The target is a hotdog fold thioesterase from Bacteroidota.

Target sequence: METLGVQFIERGKDFLLACMPIHSGVYQPMGCLHGGATVALAESTGSMLSLLYINRDNQCAMGLEISANHIRSKKEGTLFAKAEMLYNGKRTHVIQINIHDENKLLISFCKMTNIIYLKYPTH

Starting nanobody, numbered sequentially along the chain: QVQLQESGGGLVQSGGSLRLSCAASRNISRLVYMGWYRQAPGNQRELVASILNGGATDYVDSVKGRFTISRDIAENTVYLQMNSLNPEDTAVYYCKGVRIIRGQRVAYWGKGTQVTVSS

Co-folded model of the target and the binder:
């Protein structure tokens, strides 16, 4: 069993870019590759983006929902995920995650909703 | 290790053009990501433009249509062509490269080159 190898490459004002190598451990034998692996890349990237926006001393982010539309398959190379903050609310983040290859050809379109809450609720 | 050295900065009048170069000590095709960043006085360093290992580019909105990132693999150099410059583009410009080595992210930065745009 191989690790997914997600690496966070760059952060901008409202985005986070990550990458993941494509290898045999990340797809099904019949070429239905990227379903679970692309969702994992998207979730990791979107969750990290939320953590960059909250006060981690007293707040947490939890994934409420993630959806994915798988557009293309790819057998080799590198997947990139660009997570962009669409809504930075007090209690909710809505994040778009585009999964693309090194040529920016769209592989999957994802959207994630995270709930922001206090680590140490008083009551 | 990858060493990055920027050049091509200087003083230019508003509306003018400059081309920045970022020379790398190693084959730039091994970098999954290269980017140009800038830092104006009193501000944090911000991304301007980026290029992936496949050649695809991206830009922040404030420079779209005016700046072009490109590379020459044979010369191990990444460029930033800056056109229609205005005083708000005044900053120190930095080159960054990212490589993945045995599953670990390694980032390299140049020392920066000053760009000053006069009114």
């Amino acid at each position: 069993m191989e690790t997914l190898g997600v690496q966070f490459i760059e952060r901008g004002k409202d985005f986070l870019l990550a990458c993941m190598p494509i290898h045999s451990g990340v797809y099904q034998p019949m070429g239905c590759l990227h379903g679970g692996a692309t969702v994992a890349l998207a979730e990791s990237t979107g969750s990290m983006l939320s953590l960059l926006y909250i006060n981690r001393d007293n707040q947490c982010a939890m994934g409420l929902e993630i959806s994915a539309n798988h557009i293309r398959s790819k057998k080799e190379g590198t997947l990139f995920a660009k997570a962009e903050m669409l809504y930075n609310g007090k209690r909710t983040h809505v994040i778009q995650i585009n999964i693309h290859d090194e040529n920016k050809l769209l592989i999957s379109f994802c959207k994630m909703t995270n709930i922001i809450y206090l680590k140490y609720p008083t009551h | 290790q990858v060493q990055l050295q920027e050049s091509g900065g200087g003083l230019v009048q508003s509306g003018g053009s400059l081309r920045l170069s970022c020379a790398a000590s190693r084959n730039i095709s091994r970098l999954v990501y290269m980017g140009w960043y800038r830092q104006a006085p009193g501000n944090q360093r911000e991304l301007v433009a980026s290029i992936l290992n496949g050649g695809a580019t991206d830009y922040v909105d404030s420079v779209k249509g005016r700046f072009t990132i490109s590379r020459d693999i044979a010369e191990n150099t990444v460029y930033l062509q800056m056109n229609s410059l205005n005083p708000e583009d005044t900053a120190v410009y930095y080159c960054k490269g990212v490589r993945i080595i045995r599953g670990q992210r390694v980032a390299y930065w140049g020392k920066g080159t000053q760009v000053t745009v006069s009114s």

All the structures and binding outcomes here come from computation, and none has been measured.

## Round 1

We begin with Asp58Asn in the binder's CDR2, where the aspartate forms salt bridges with target Lys82 and Lys104. Incorporating it is predicted to reduce affinity sharply, so we keep the starting design. The variant has no reliable bound structure. Asparagine is similar in size but neutral, which suggests that this starting interface leans on the charge.

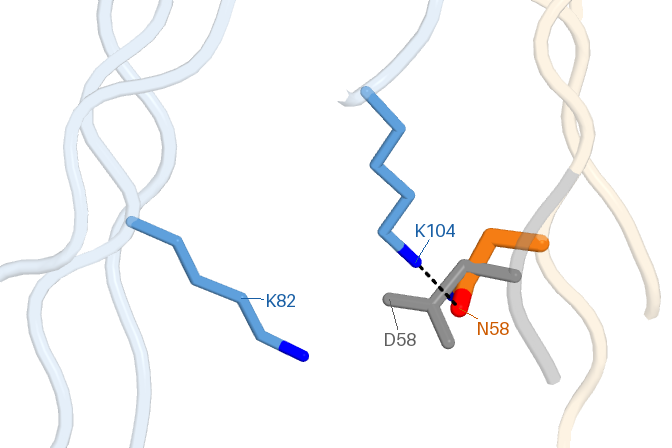
Asp58Asn beside target Lys82 and Lys104, with the old side chain in gray, the new one in orange and target residues in blue. Here and below, any dashes link polar atoms that lie close in one sampled model; the discussion ignores those that don't recur across predictions.

## Round 2

Next we look at Leu52Val with Arg105His. Binder Leu52 rests on target Phe80, while Arg105 lies against target Ile9 and hydrogen-bonds to Gln7, Phe8 and Ile9. The predicted call: much weaker binding, and we drop both. The binder cannot be placed with confidence. Both replacements are shorter and may fail to reach their partners, but we cannot separate their effects.

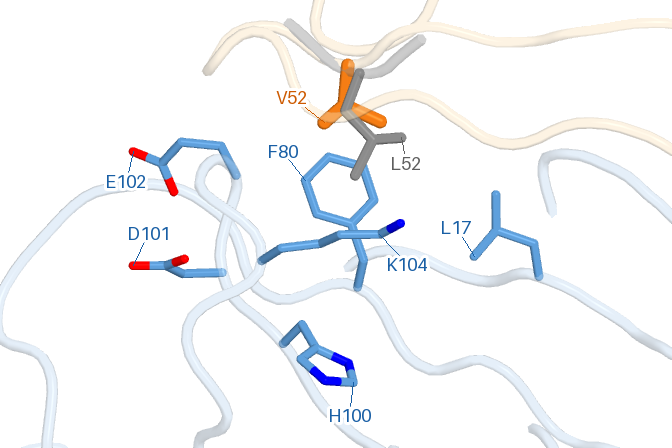
Leu52Val among target residues including Leu17 and Phe80.

## Round 3

Now take Val98Ile with Arg105Lys, in CDR3. Both original residues touch target Ile9, and the arginine makes the hydrogen bonds we just met. With this variant, predicted affinity rises above that of the start, making it the best design so far.

Both new residues still touch Ile9, and Lys105 keeps the bonds to Gln7 and Phe8, though not to Ile9. Isoleucine's extra carbon may improve the hydrophobic fit, but the gain belongs to the pair.

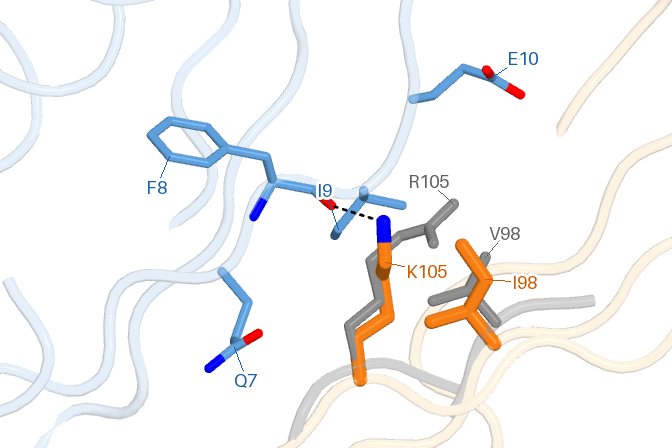
Val98Ile and Arg105Lys along target Gln7, Phe8, Ile9 and Glu10.

## Round 4

Here we have Gly55Pro and Asp58Pro. Binder Gly55 only grazes target Glu102 and Asn103, while Asp58 pairs with target Lys82 and Lys104. As a result of these mutations, a great deal of predicted affinity is lost, and neither stays. No convincing complex emerges. Prolines restrict the backbone and could distort CDR2, and one also removes the charge facing those lysines.

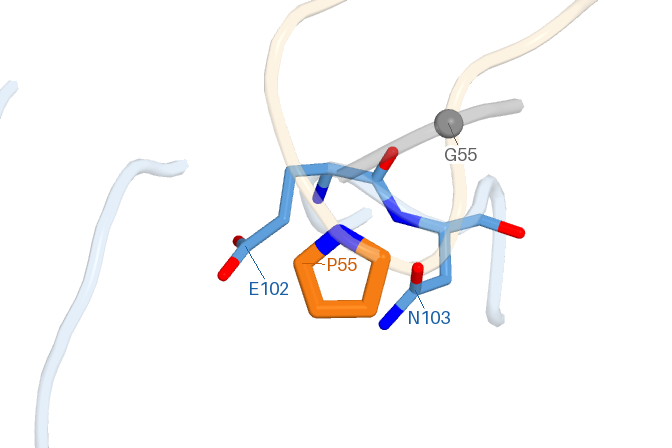
Gly55Pro, laid onto the earlier design's pose, near target Glu102 and Asn103.

## Round 5

Ala56Ser comes with Ile100Gln. The binder's alanine sits against target Asn103 and Lys104, and its isoleucine against Gln7 and Cys19. Incorporating the pair is expected to cut affinity severely, so we leave it behind. The binding geometry becomes uncertain. Both mutations put polar groups where nonpolar ones were packed, and shedding their water may be costly at either site.

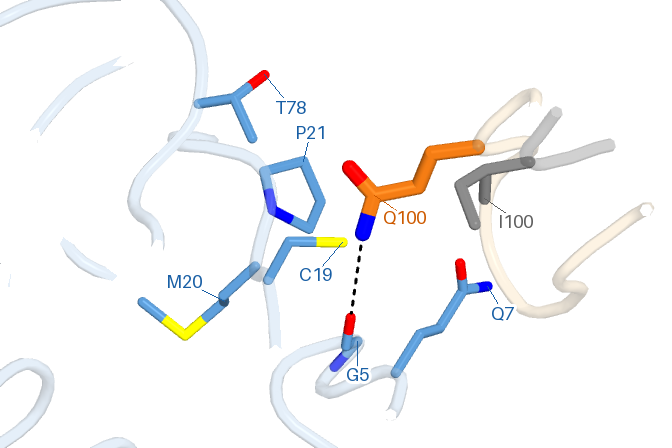
Ile100Gln with nearby target residues including Gln7, Cys19 and Pro21.

## Round 6

Let's look at Gly103Tyr, in CDR3, where the glycine's backbone hydrogen-bonds to target Gln7. The prediction: essentially no change in binding, so glycine stays.

Tyrosine keeps that bond and reaches target Pro21 and His23. Elsewhere, binder Thr57 gains a backbone hydrogen bond to target Lys104, while binder Lys105 loses its own to Gln7. The gains and the loss may simply cancel.

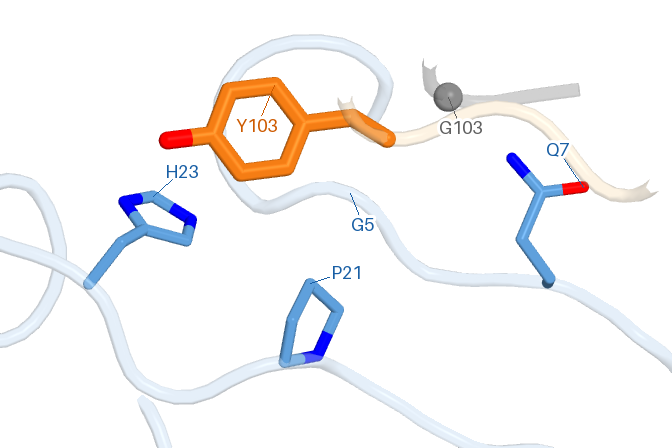
Gly103Tyr with target Gly5, Gln7, Pro21 and His23.

## Round 7

Gly103Thr replaces the same glycine, bonded to target Gln7, with a small branched residue. This variant's computed affinity roughly matches the best design so far, and we again keep glycine. Threonine holds the bond and touches target Gly5, but binder Lys105 again loses its bond to Gln7. Position 103 seems to contribute mainly through its backbone.

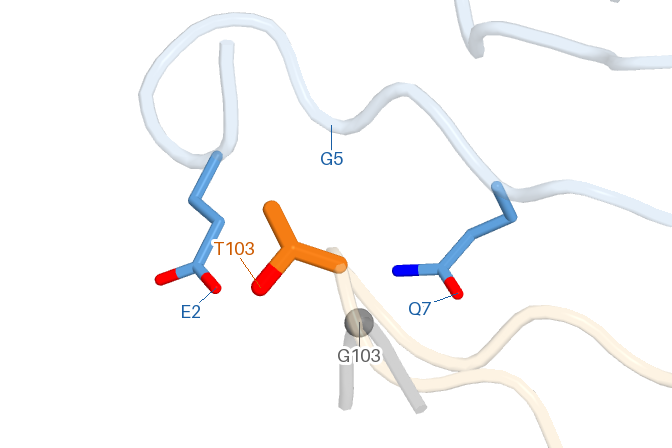
Gly103Thr near target Glu2, Gly5 and Gln7.

## Round 8

Back in CDR2, Gly54Asn adds a side chain where the binder only brushes target Glu102 and Asn103. As a result, predicted affinity is gained, and we carry Asn54 forward.

The asparagine nestles against target Phe80, Glu102 and Lys104 and hydrogen-bonds to the backbone of Asp101. The binder also shifts: its Val32 now meets target Ile9 and Phe80, and its Leu52 meets Leu17. In exchange, binder Tyr37, Leu52 and Ala56 give up packing against target Glu10, Glu102 and Asn103, respectively. The new polar anchor and added hydrophobic contact plausibly outweigh those losses.

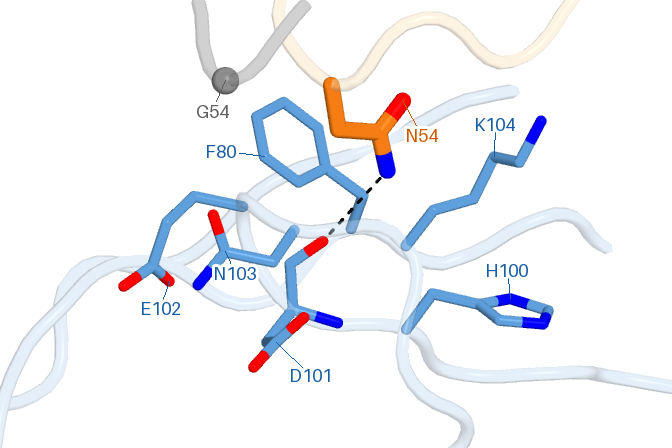
Gly54Asn beside target Phe80 and the stretch from His100 to Lys104.

## Round 9

Now consider Asp58Thr with Lys105Arg. At this stage binder Asp58 touches target Phe15 and forms a salt bridge with Lys82. Binder Lys105 lies on target Ile9 and bonds to the backbone of Phe8 and Ile9. Incorporating both is predicted to lower affinity greatly, and we keep neither.

There is no dependable structure to inspect. Since arginine was accommodated at the start, suspicion falls on threonine, whose branched shape may fit poorly, though it is not tested alone.

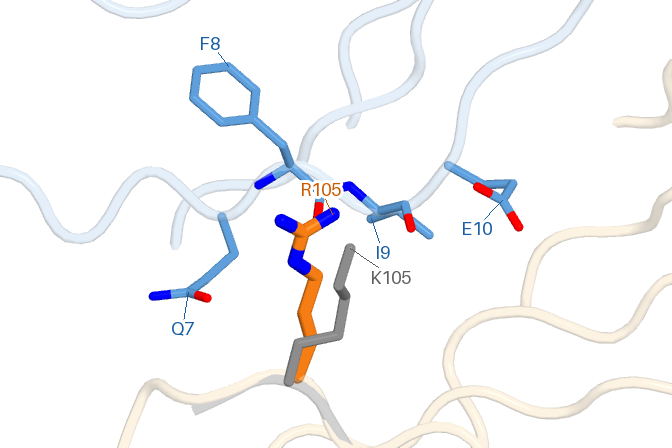
Lys105Arg, laid onto the earlier design's pose, along target Gln7 to Glu10.

## Round 10

We turn to Val32Ile with Asn54Tyr. In CDR1, Val32 touches target Ile9 and Phe80, while binder Asn54 contacts Phe80, Glu102, Lys104 and the Asp101 backbone. The predicted verdict: far weaker binding, so both are set aside.

Ile32 keeps the same partners. Tyr54 touches target Phe80, His100 and Lys104 and makes a backbone hydrogen bond to Lys104, and binder Leu47 meets target Phe15. However, the Asp101 bond and Glu102 contact disappear. That loss, or crowding from either larger residue, could explain the drop.

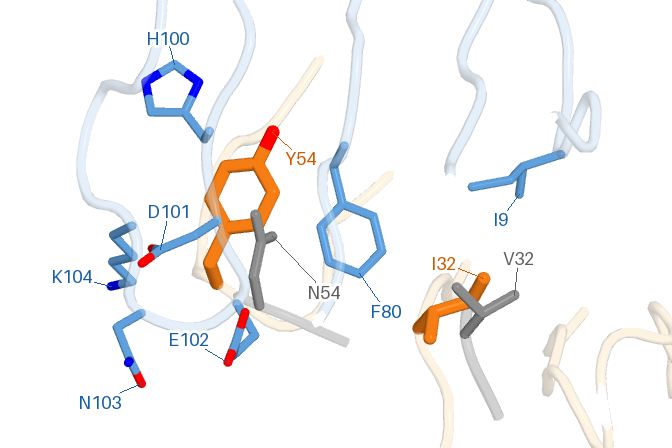
Val32Ile and Asn54Tyr with target residues including Ile9, Phe80, Asp101 and Lys104.

## Round 11

Asp58Asn returns, with the binder's aspartate now touching target Phe15 and pairing with Lys82. The variant's predicted affinity is about level with the best design so far, which stays unchanged.

Asn58 keeps the Phe15 contact and hydrogen-bonds to Lys82, and binder Ile98 picks up target Glu10. Why so different from round 1? The aspartate no longer bridges to target Lys104, and with Asn54 anchoring the loop, its charge probably matters less.

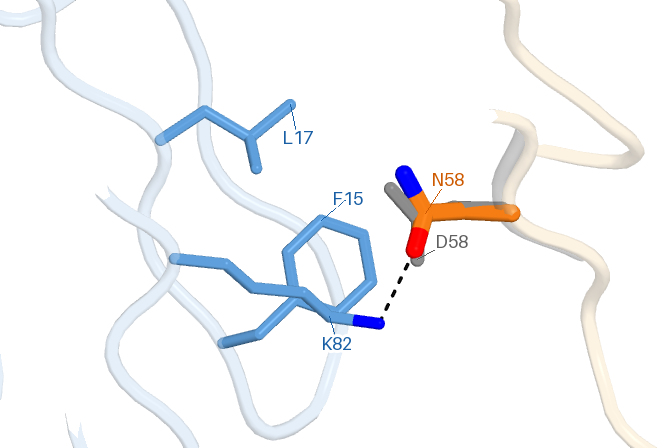
Asp58Asn with target Phe15, Leu17 and Lys82.

## Round 12

Ile100Val trims one carbon from a CDR3 side chain that leans on target Gln7. As a result, modelled affinity is lost, and we retain isoleucine. Valine still touches Gln7, but binder Val32 loses contact with target Phe80. The longer side chain may help seat the binder as a whole, although the local contacts do not show how.

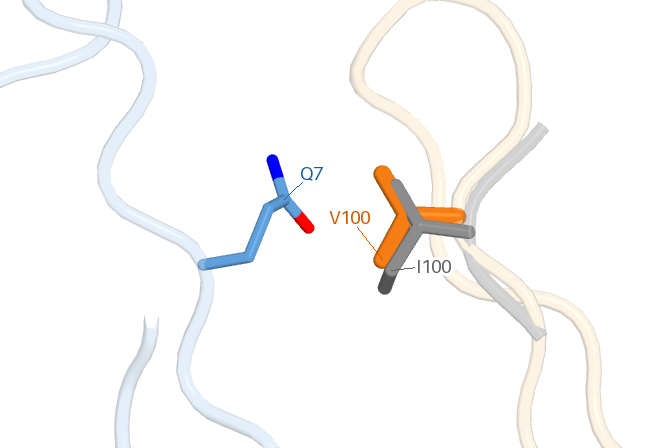
Ile100Val beside target Gln7.

## Round 13

Next come Tyr33Lys and Asn54Gln. Tyr33, in CDR1, covers target Ile9, Glu10 and Leu17, and binder Asn54 bonds to the target's Asp101 backbone. Incorporating these is predicted to weaken binding drastically, so we discard them.

No trustworthy binding mode is found. Lysine might pair with Glu10, but it lacks a broad ring to cover the hydrophobic neighbours, and glutamine may be too long for the Asp101 bond. Either could be responsible.

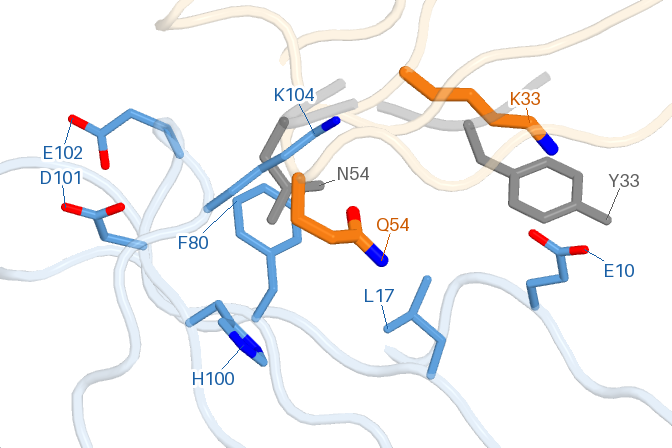
Tyr33Lys and Asn54Gln among target residues including Glu10, Leu17, Phe80 and Asp101.

## Round 14

Now we look at Asn53Lys together with Asp58Asn. Binder Asn53 scarcely reaches target Phe80, and Asp58 contacts target Phe15 and Lys82. The predicted call: stronger binding, and both go forward.

Lys53 settles against Phe80, while binder Val32 leaves it. Asn58 touches Phe15 and hydrogen-bonds to Lys82, and binder Ile98 gains target Glu10. Because Asp58Asn alone made little difference on this same background, Lys53 likely supplies the gain, perhaps by laying its long hydrocarbon stem on the ring.

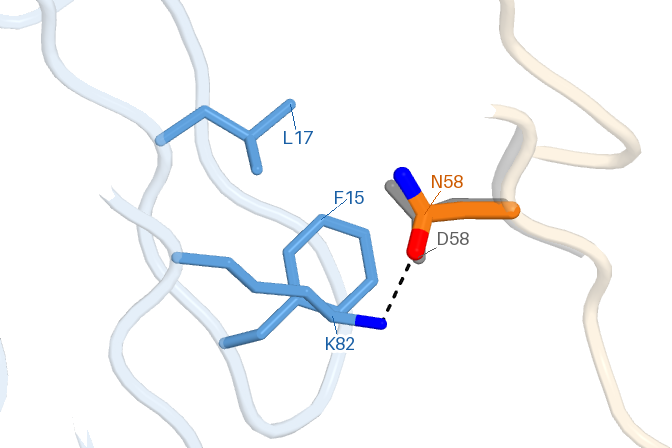
Asp58Asn near target Phe15, Leu17 and Lys82.

## Round 15

Ala56Gln lengthens a CDR2 residue that touches target Lys104. With this variant, computed affinity increases over the best design so far, and we adopt it. Glutamine keeps Lys104 and also reaches target His100. Its length probably lets it pack across both residues, in surroundings polar enough to suit its amide.

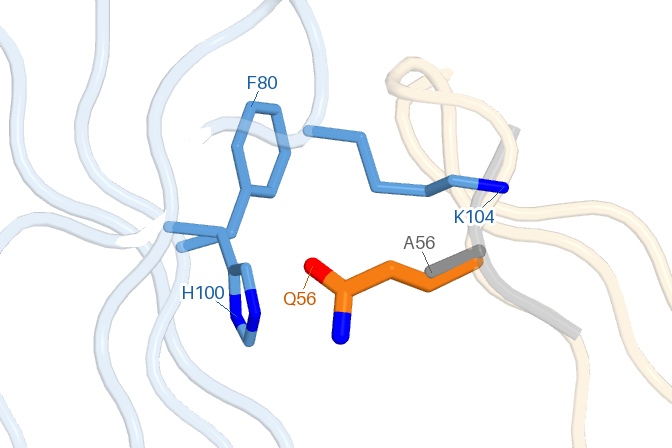
Ala56Gln with target Phe80, His100 and Lys104.

## Round 16

Take Gln56Arg with Lys96Gly. Binder Gln56 lies against target His100 and Lys104, and Lys96, in CDR3, forms a salt bridge with target Glu10. As a result of the pair, predicted affinity falls steeply, and we keep neither.

The complex can no longer be modelled with confidence. Glycine cannot make the salt bridge, and arginine brings positive charge close to Lys104. Either or both may do the damage.

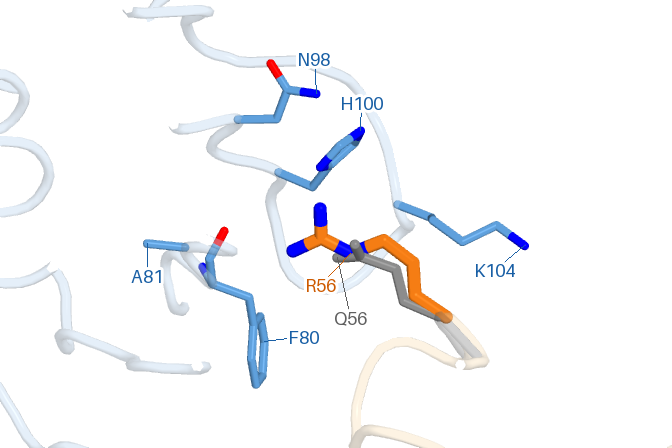
Gln56Arg, laid onto the earlier design's pose, near target residues including Phe80, His100 and Lys104.

## What the predictions favor

The best design overall comes from round 15 and is predicted to bind far better than the start, with a confidently modelled interface. It carries Asn53Lys, Gly54Asn, Ala56Gln, Asp58Asn, Val98Ile and Arg105Lys.

Final sequence: QVQLQESGGGLVQSGGSLRLSCAASRNISRLVYMGWYRQAPGNQRELVASILKNGQTNYVDSVKGRFTISRDIAENTVYLQMNSLNPEDTAVYYCKGIRIIRGQKVAYWGKGTQVTVSS

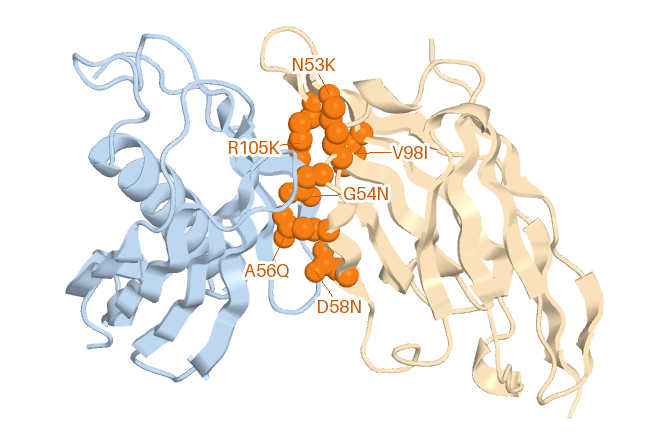
The whole final complex, with the target in pale blue, the binder in pale orange and side chains that differ from the start as orange spheres.

So what does this target want? Along its strand from Gln7 to Glu10, the predictions favor hydrophobic cover with polar anchors. Binder Val32, Tyr33 and Ile98 cover Ile9, and Ile100 rests on Gln7. Target Glu10 takes a salt bridge from binder Lys96 and a hydrogen bond from framework Tyr37. The binder's Gly103 backbone and long, basic Lys105 add hydrogen bonds to the strand.

In CDR2, they favor Leu52 and Lys53 against target Phe80, a compact amide at 54 for the target's Asp101 backbone, and a longer one at 56 to reach His100 and Lys104. Position 58 suits aspartate facing target Lys82, or asparagine once the later interface is in place.

They argue against shortening Ile100, and show no benefit from tyrosine or threonine at 103. With less certainty, since these came in pairs, they also disfavor prolines in CDR2, threonine at 58, larger residues at 54, glutamine at 100, and giving up the Tyr33 ring or the Lys96 charge.